The target, an anti-sigma factor antagonist from Spirochaetales: MELKIRKQGEIYIIDVSGDMDLYNTNQLKELFMKMLAKNIERFIINLENVSYIDSSGVGTLINIFSTVKQKNLKFYLANVHGTTKKVLELTKLMGFFPIAPSVEEALGAMQ

The starting binder, a nanobody (VHH): QVQLVESVGGLVQPGDSLRLSCAASGPTFNVVLEAWFRQVPGKEREFVSHIDAFGITKYADSVEGRFTISRDSAKRTVYLQMNTLAPEDTAAYYCAASLEFIVNRVPVSAFSSWGQGTLVTVSS

Modelled complex:
Amino acid sequence: MELKIRKQGEIYIIDVSGDMDLYNTNQLKELFMKMLAKNIERFIINLENVSYIDSSGVGTLINIFSTVKQKNLKFYLANVHGTTKKVLELTKLMGFFPIAPSVEEALGAMQ
Amino acid sequence: QVQLVESVGGLVQPGDSLRLSCAASGPTFNVVLEAWFRQVPGKEREFVSHIDAFGITKYADSVEGRFTISRDSAKRTVYLQMNTLAPEDTAAYYCAASLEFIVNRVPVSAFSSWGQGTLVTVSS
């Protein structure tokens, strides 16, 4: 798993590349928690380059979004496609997350 | 385009301190990583330090404990405090900025904006 950070104003984009599994997904959770500690309030997780996701990866996304909801912050998943889309469909989570077709559309929805 | 201007360097003695500054202008609010590099003629540019948008710092082993990177966001300026300077610290120092930050991997090619460089000479 490789994590890349970008921002657009006060909106932070985390580009995730590679596999999201038991061995690496904690890296994403740790980064998210550091960003919360720095009072970041608007997040996009870009899944464009995610090649594989397991139950640990999905659990991490649920944990992040649940934390965002509890703190009344703003969040989108962007570019949910391929295997990631199939996993979220099979687990009936496509309606649970706020999802945008692209980072640009997620940015627009956050203002 | 983000523009970066380093302060004037100098000629110093071993054991001296020197503080470099890097003033940024232009569309700086999307910068997520700011860094210092240095270069000795005939060698590749060497990482010295960076500070990310969260204020987390990293240092090359050769300077850790002696150099400190800091940021004054109100002035849009990044500093490099260089203490206990030695002749091996003689180099051209460059500040750099990036709109992207790859966690745990920061190649020179990730930096889109560079200062002109400033010479620091530590006499032997």

The site combined a target strand running from E2 to Q8 with a neighbouring patch around Y12, M35, K38 and I40. The binder's CDR3 lay along the strand, with F101 and V103 forming backbone hydrogen bonds to target I5 and L3. CDR1 met target R6 through G9, while CDR2 placed F54 against the patch. Residues are numbered sequentially along each chain, without an antibody numbering scheme.

All structures and changes in binding were computed, and none was checked by measurement.

## Variant 1: I102V/R105Y

The takeaway for I102V/R105Y was that predicted binding held steady. In CDR3, valine kept isoleucine's contacts with target E2 and K4, while tyrosine gave up only a glancing touch on E2. Binder I56 also picked up target K34, without evident benefit. The starting sequence remained the working design.

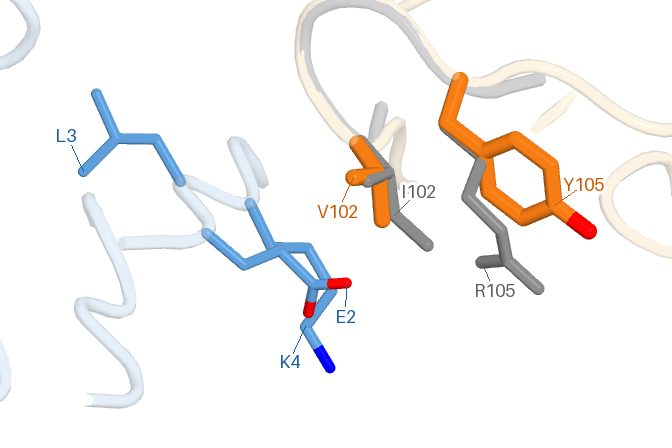
I102V/R105Y beside target E2, L3 and K4, with old side chains in gray, new ones in orange and target residues in blue. These views use one predicted model apiece and draw its polar contacts as dashes; the text follows the consensus of the predictions, so the two can differ.

## Variant 2: F29E

It seemed that F29E left predicted affinity higher. This CDR1 position kept its backbone hydrogen bond to target K7 and lost its contact with G9, so contacts alone did not explain the gain. A negative charge may have suited the nearby target R6 and K7 better than an aromatic ring. F29E entered the working design.

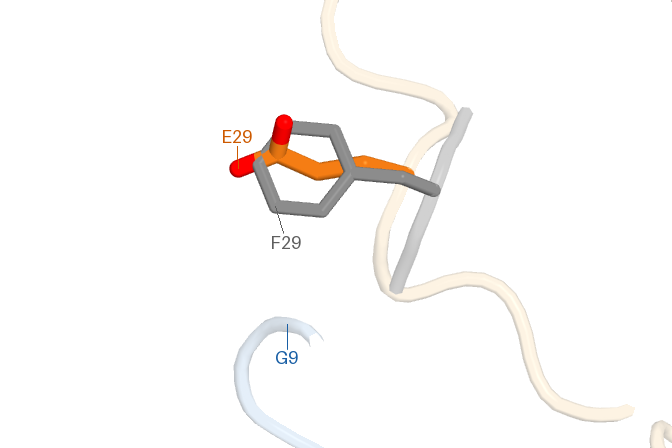
F29E beside target G9.

## Variant 3: F54G/I102G

For the F54G/I102G variant, modelled binding deteriorated sharply. Binder F54 had rested against target I5, Y12, M35, K38 and I40, and binder I102 against target E2 and K4. With glycine at both, the binder could not be placed reliably. Stripping side chains and loosening both loops plausibly undermined the fit, though neither substitution was isolated. Both were discarded.

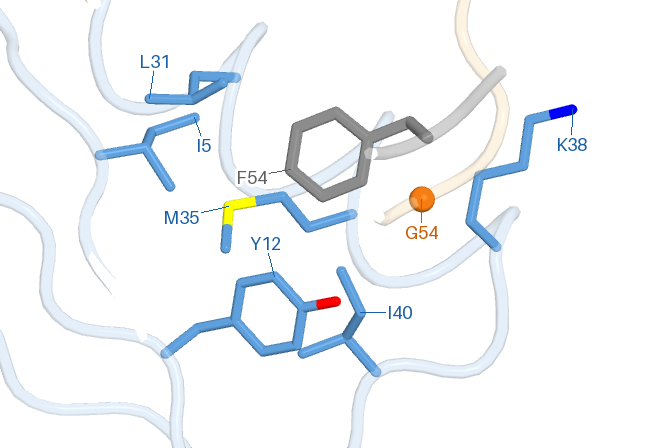
F54G with target I5, Y12, L31, M35, K38 and I40.

## Variant 4: A53V/F54L

The A53V/F54L variant was predicted to gain affinity. In CDR2, alanine had only grazed target Y12, whereas valine sat against it. Leucine retained target M35 and K38, including the backbone hydrogen bond to K38, but relinquished I5, Y12 and I40. Two moderate aliphatic side chains may have fitted this patch better than a tiny one beside a ring. Both joined the working design and shared the credit.

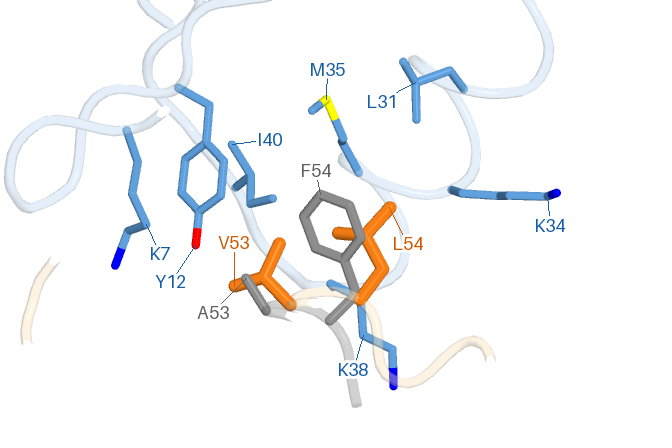
A53V/F54L among target residues including Y12, M35 and K38.

## Variant 5: L54W

L54W rendered the binder less potent at binding in the prediction. Tryptophan added target I5, Y12, L31 and I40 to leucine's contacts, but lost the backbone hydrogen bond to K38. Binder V53 also lost target Y12, and binder E29 lost a contact with target G9 that had reappeared in the working design. The large ring apparently widened its own reach at other residues' expense. Leucine stayed.

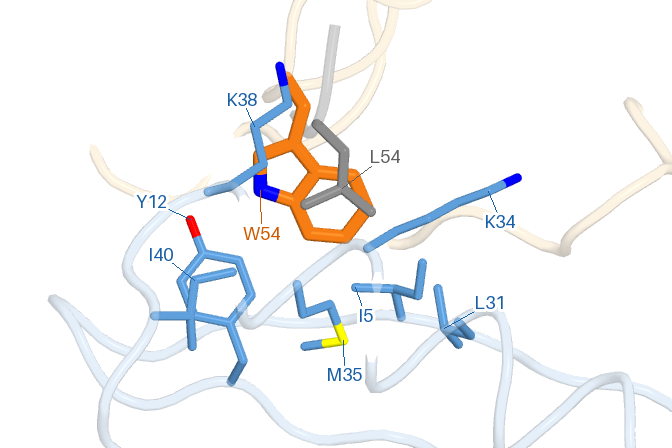
L54W among target residues including I5, Y12, L31, M35 and K38.

## Variant 6: E29D

The short version for E29D was no expected change in binding. Aspartate preserved the backbone hydrogen bond to target K7 but did not reach G9. That suggested the G9 contact was dispensable and either acidic side chain could serve. The working design kept E29.

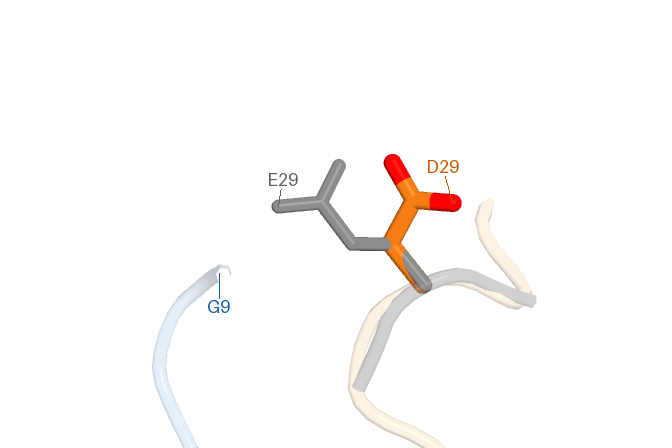
E29D beside target G9.

## Variant 7: V53A/F101Y

The takeaway for V53A/F101Y was that computed binding deteriorated. Alanine still met target Y12, and tyrosine kept phenylalanine's packing and backbone hydrogen bond with target I5, so the contacts offered no explanation. Less nonpolar surface at binder position 53 or an awkward hydroxyl at 101 could have been responsible. Neither substitution was kept.

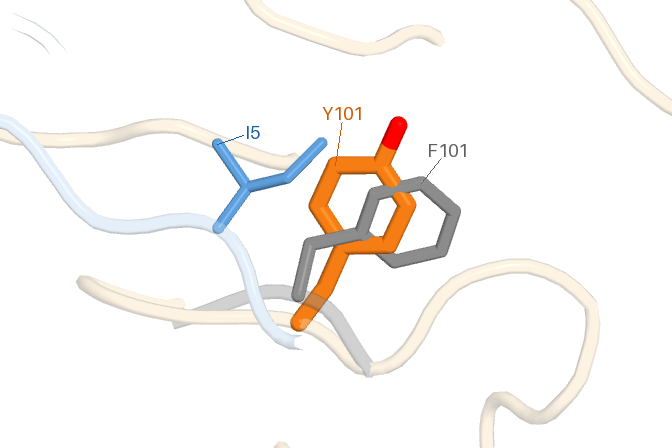
F101Y beside target I5.

## Variant 8: G55D/A110L

G55D/A110L appeared to leave modelled affinity higher. The CDR2 glycine had made no lasting contact, but aspartate lay against target K38 and formed a salt bridge with it. Neighbouring binder L54 gained target K34. Position 110 in CDR3 had no stable contact before or after, making the new charge pair the likelier cause, although it was not tested alone. Both substitutions entered the working design.

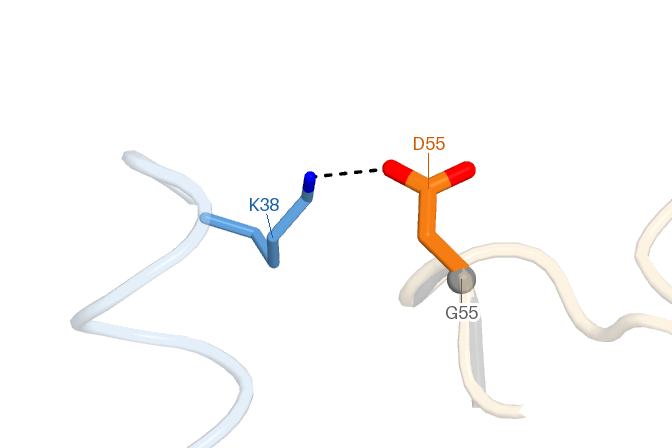
G55D beside target K38.

## Variant 9: E34T/L54F

For the E34T/L54F variant, binding was predicted to deteriorate. Binder position 34 in CDR1 had no regular partner in either form. Phenylalanine gained target I5, I40 and a backbone hydrogen bond to K38, but lost leucine's contact with target K34. As with tryptophan, a ring may have fitted less comfortably, though an indirect effect of E34T remained possible. Both were dropped.

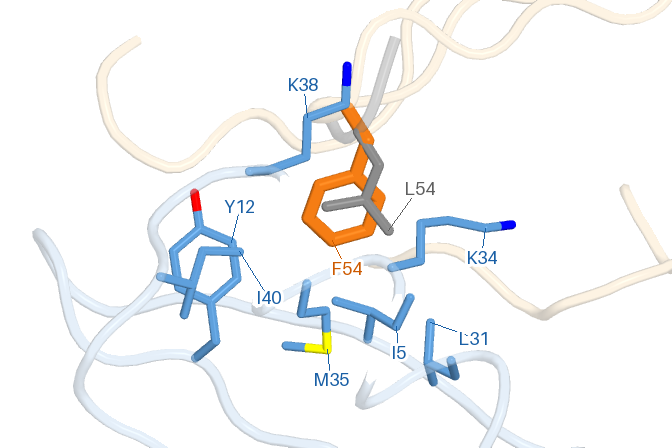
L54F among target residues including I5, K34, M35, K38 and I40.

## Variant 10: N104G

The N104G variant kept its predicted affinity. Although this CDR3 position directly followed the segment paired with the target strand, neither asparagine nor glycine engaged the target consistently. The side chain seemed to contribute little, and the working design retained N104.

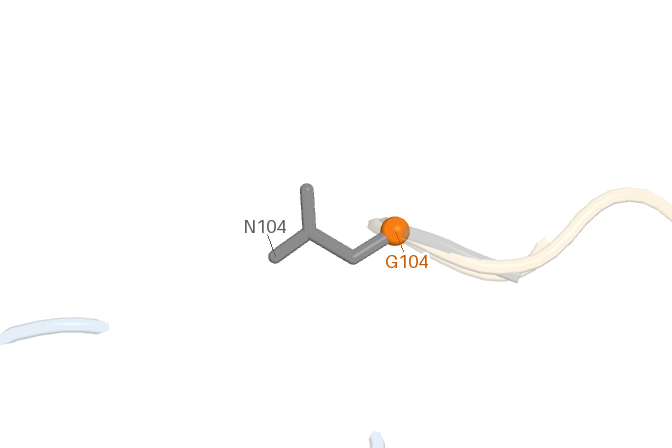
N104G, with no target residue near enough to be drawn.

## Variant 11: N30T/F101W

N30T/F101W rendered the modelled binder far less potent at binding. In CDR1, asparagine had leaned on target K7 and hydrogen-bonded to the G9 backbone, whereas threonine only brushed K7 and Q8. Tryptophan preserved the packing and backbone bond with target I5. Elsewhere, binder V53 gained target K7, and binder I56 lost target K34. Losing asparagine's hydrogen bond was a plausible cause, but strain from the larger ring could not be excluded. Neither was retained.

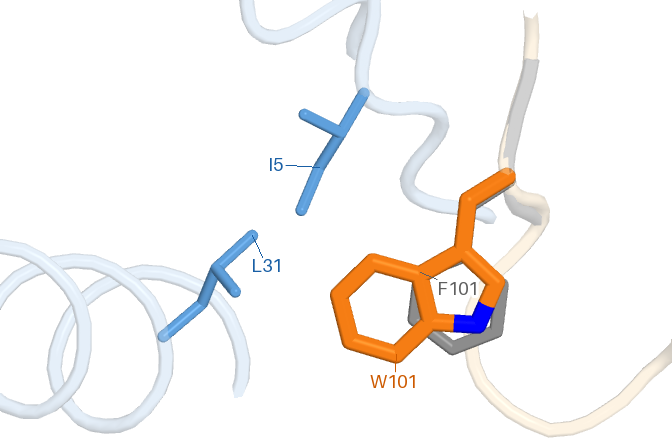
F101W with target I5 and L31.

## Variant 12: L99F/E100D

In short, L99F/E100D brought no real change in predicted binding. In CDR3, position 99 remained at the fringe of target I5 and R6, while aspartate at 100 maintained the packing and salt bridge with target K4. Charge probably mattered more than length there. Binder N30 gained target Q8, but the working design stayed as it was.

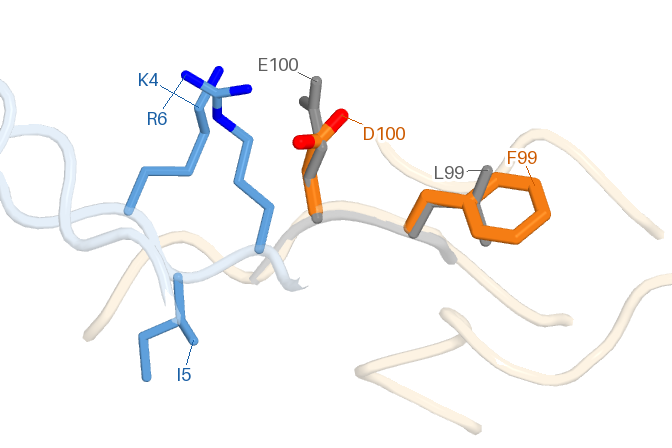
L99F/E100D with target K4, I5 and R6.

## Variant 13: D52A

The takeaway for D52A was that modelled binding held steady. Neither side chain at this CDR2 position had a persistent target partner. Nearby, binder V53 gained target I5 while binder I56 lost target K34, shifts that were perhaps minor or offsetting. D52 remained.

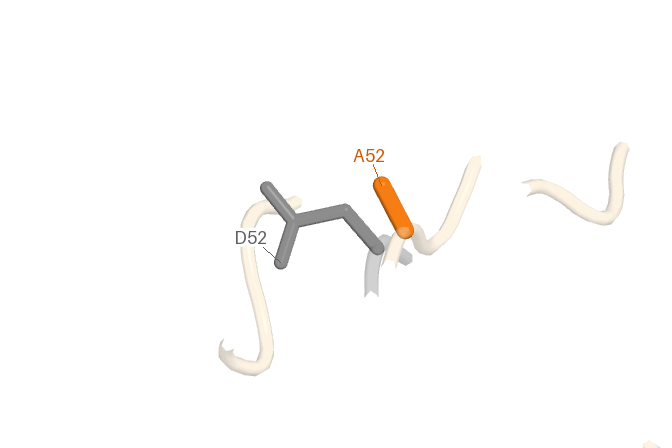
D52A, with no target residue close enough to show.

## Variant 14: R105K

It seemed that R105K left computed affinity where it was. In the working design, this CDR3 arginine now formed a salt bridge with target E2, which lysine only skimmed. The bridge was apparently worth little, as can happen when water competes for charged groups. Arginine stayed.

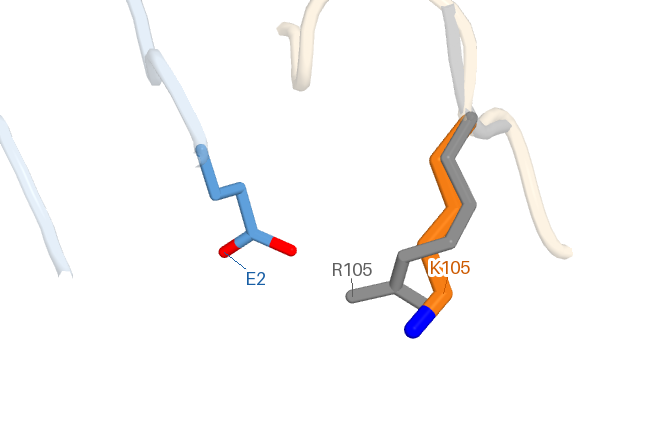
R105K beside target E2.

## Variant 15: V53K/L99Y

For the V53K/L99Y variant, binding was expected to deteriorate. Lysine exchanged valine's firm contact with target Y12 for faint ones with K7 and Y12. Tyrosine, like leucine, scarcely reached target I5 and R6. V53K was thus the likelier culprit, since it weakened nonpolar packing and put a positive charge near a target lysine. The pair was set aside.

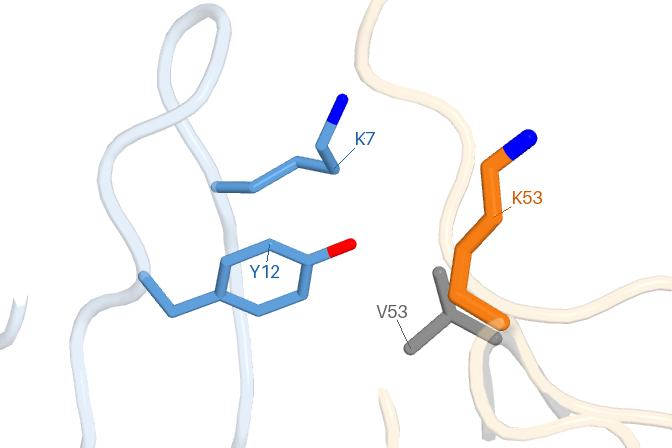
V53K with target K7 and Y12.

## Variant 16: I56V

The I56V variant was computed to keep its affinity. The shorter CDR2 side chain lost contact with target K34, as did binder L54. Packing against that lysine therefore looked optional, which also made its loss a weak explanation for variant 9. The working design kept I56.

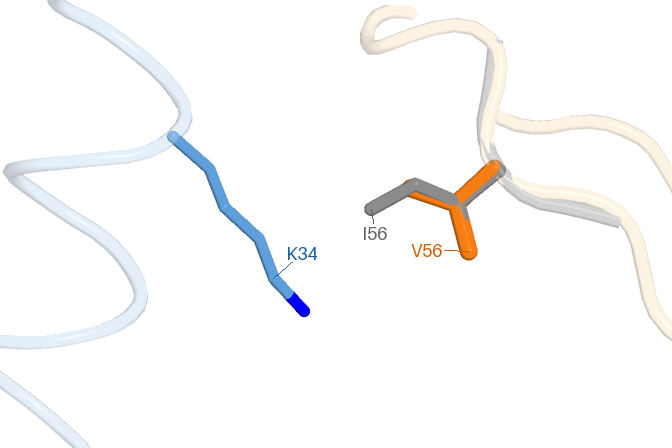
I56V beside target K34.

## Variant 17: E29S/V53A

E29S/V53A was predicted to render the binder less potent at binding. Serine kept the backbone hydrogen bond to target K7 but gave up the G9 contact and the negative charge. Alanine still met target Y12. Since E29D had shed the same G9 contact harmlessly, lost charge or reduced bulk at position 53 seemed more likely causes. Neither substitution was carried forward.

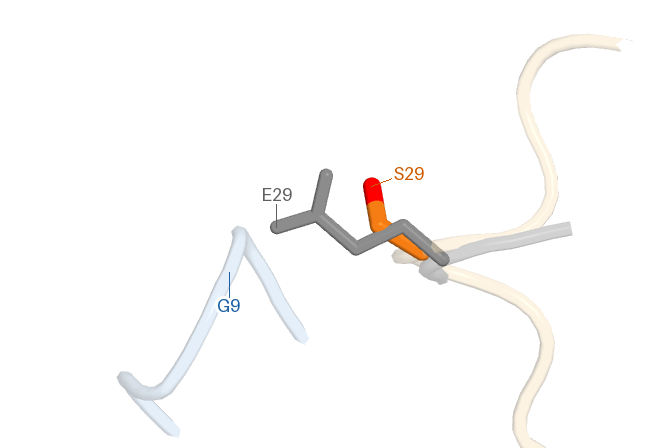
E29S beside target G9.

## Variant 18: R105N

The short version for R105N was essentially unchanged binding in the prediction. Neutral asparagine replaced the salt bridge to target E2 with a marginal touch. Together with the lysine and tyrosine variants, this suggested that position 105 needed neither charge nor arginine's reach. R105 was left in place.

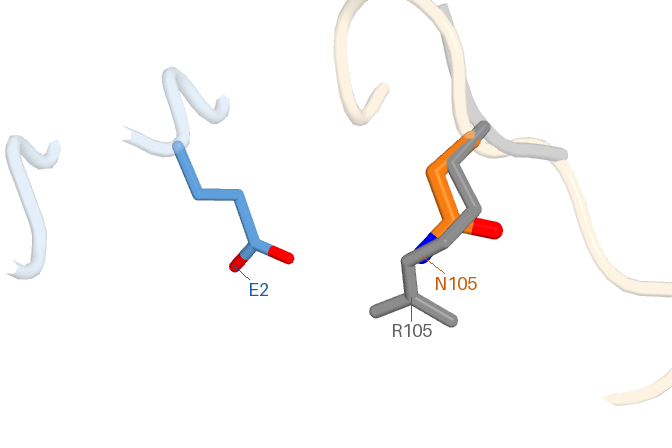
R105N beside target E2.

## Variant 19: V53W/V103W

The takeaway for V53W/V103W was that predicted binding deteriorated greatly. Binder W53 reached beyond target Y12 to I5 and I40. Binder W103 kept the packing and backbone bond with target L3 and added L31 and K34. Binder L54 gained a backbone hydrogen bond to target K38, while binder I56 lost target K34. The added contacts did not account for the decline, but two bulky rings may have crowded the interface. Both were rejected.

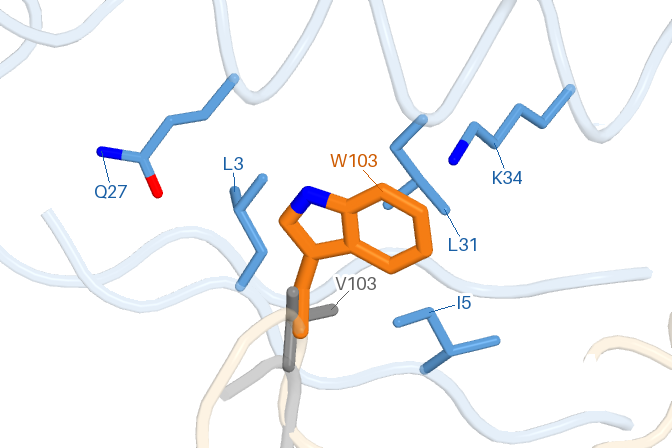
V103W with target L3, I5, Q27, L31 and K34.

## The final design and what the target favored

The best design overall was variant 8, carrying F29E/A53V/F54L/G55D/A110L. It was predicted to bind far better than the starting nanobody, and its interface was modelled with confidence.

Its sequence: QVQLVESVGGLVQPGDSLRLSCAASGPTENVVLEAWFRQVPGKEREFVSHIDVLDITKYADSVEGRFTISRDSAKRTVYLQMNTLAPEDTAAYYCAASLEFIVNRVPVSLFSSWGQGTLVTVSS

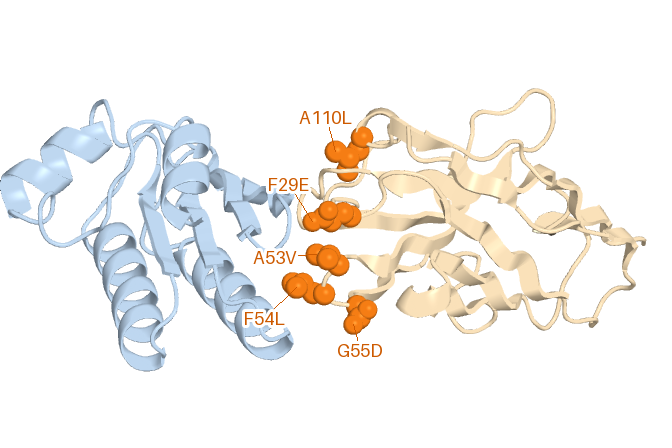
The whole final complex, with the target in pale blue, the binder in pale orange and side chains that differ from the start as orange spheres.

The predictions favored a CDR3 paired with the target strand through the backbones of F101 and V103, whose nonpolar side chains covered target I5 and L3. Either acid at binder position 100 served target K4, and isoleucine or valine suited 102. In CDR1, they favored an acidic residue at 29, with N30 bonding to the backbone of target G9. Binder V32 lay against target R6 and K7 but was never varied.

In CDR2, the favored arrangement was moderate and aliphatic, with valine at 53 against target Y12 and leucine at 54 against target M35 and K38, followed by aspartate at 55 to pair with K38. Binder positions 52, 56, 104 and 105 tolerated the substitutions tried.

The predictions argued against aromatic rings at binder position 54, even though they touched more of the target. On the less certain evidence of paired substitutions, they also argued against alanine, lysine or tryptophan at 53, larger rings at 101, tryptophan at 103, glycine at 54 and 102, and giving up the acid at 29 or the asparagine at 30.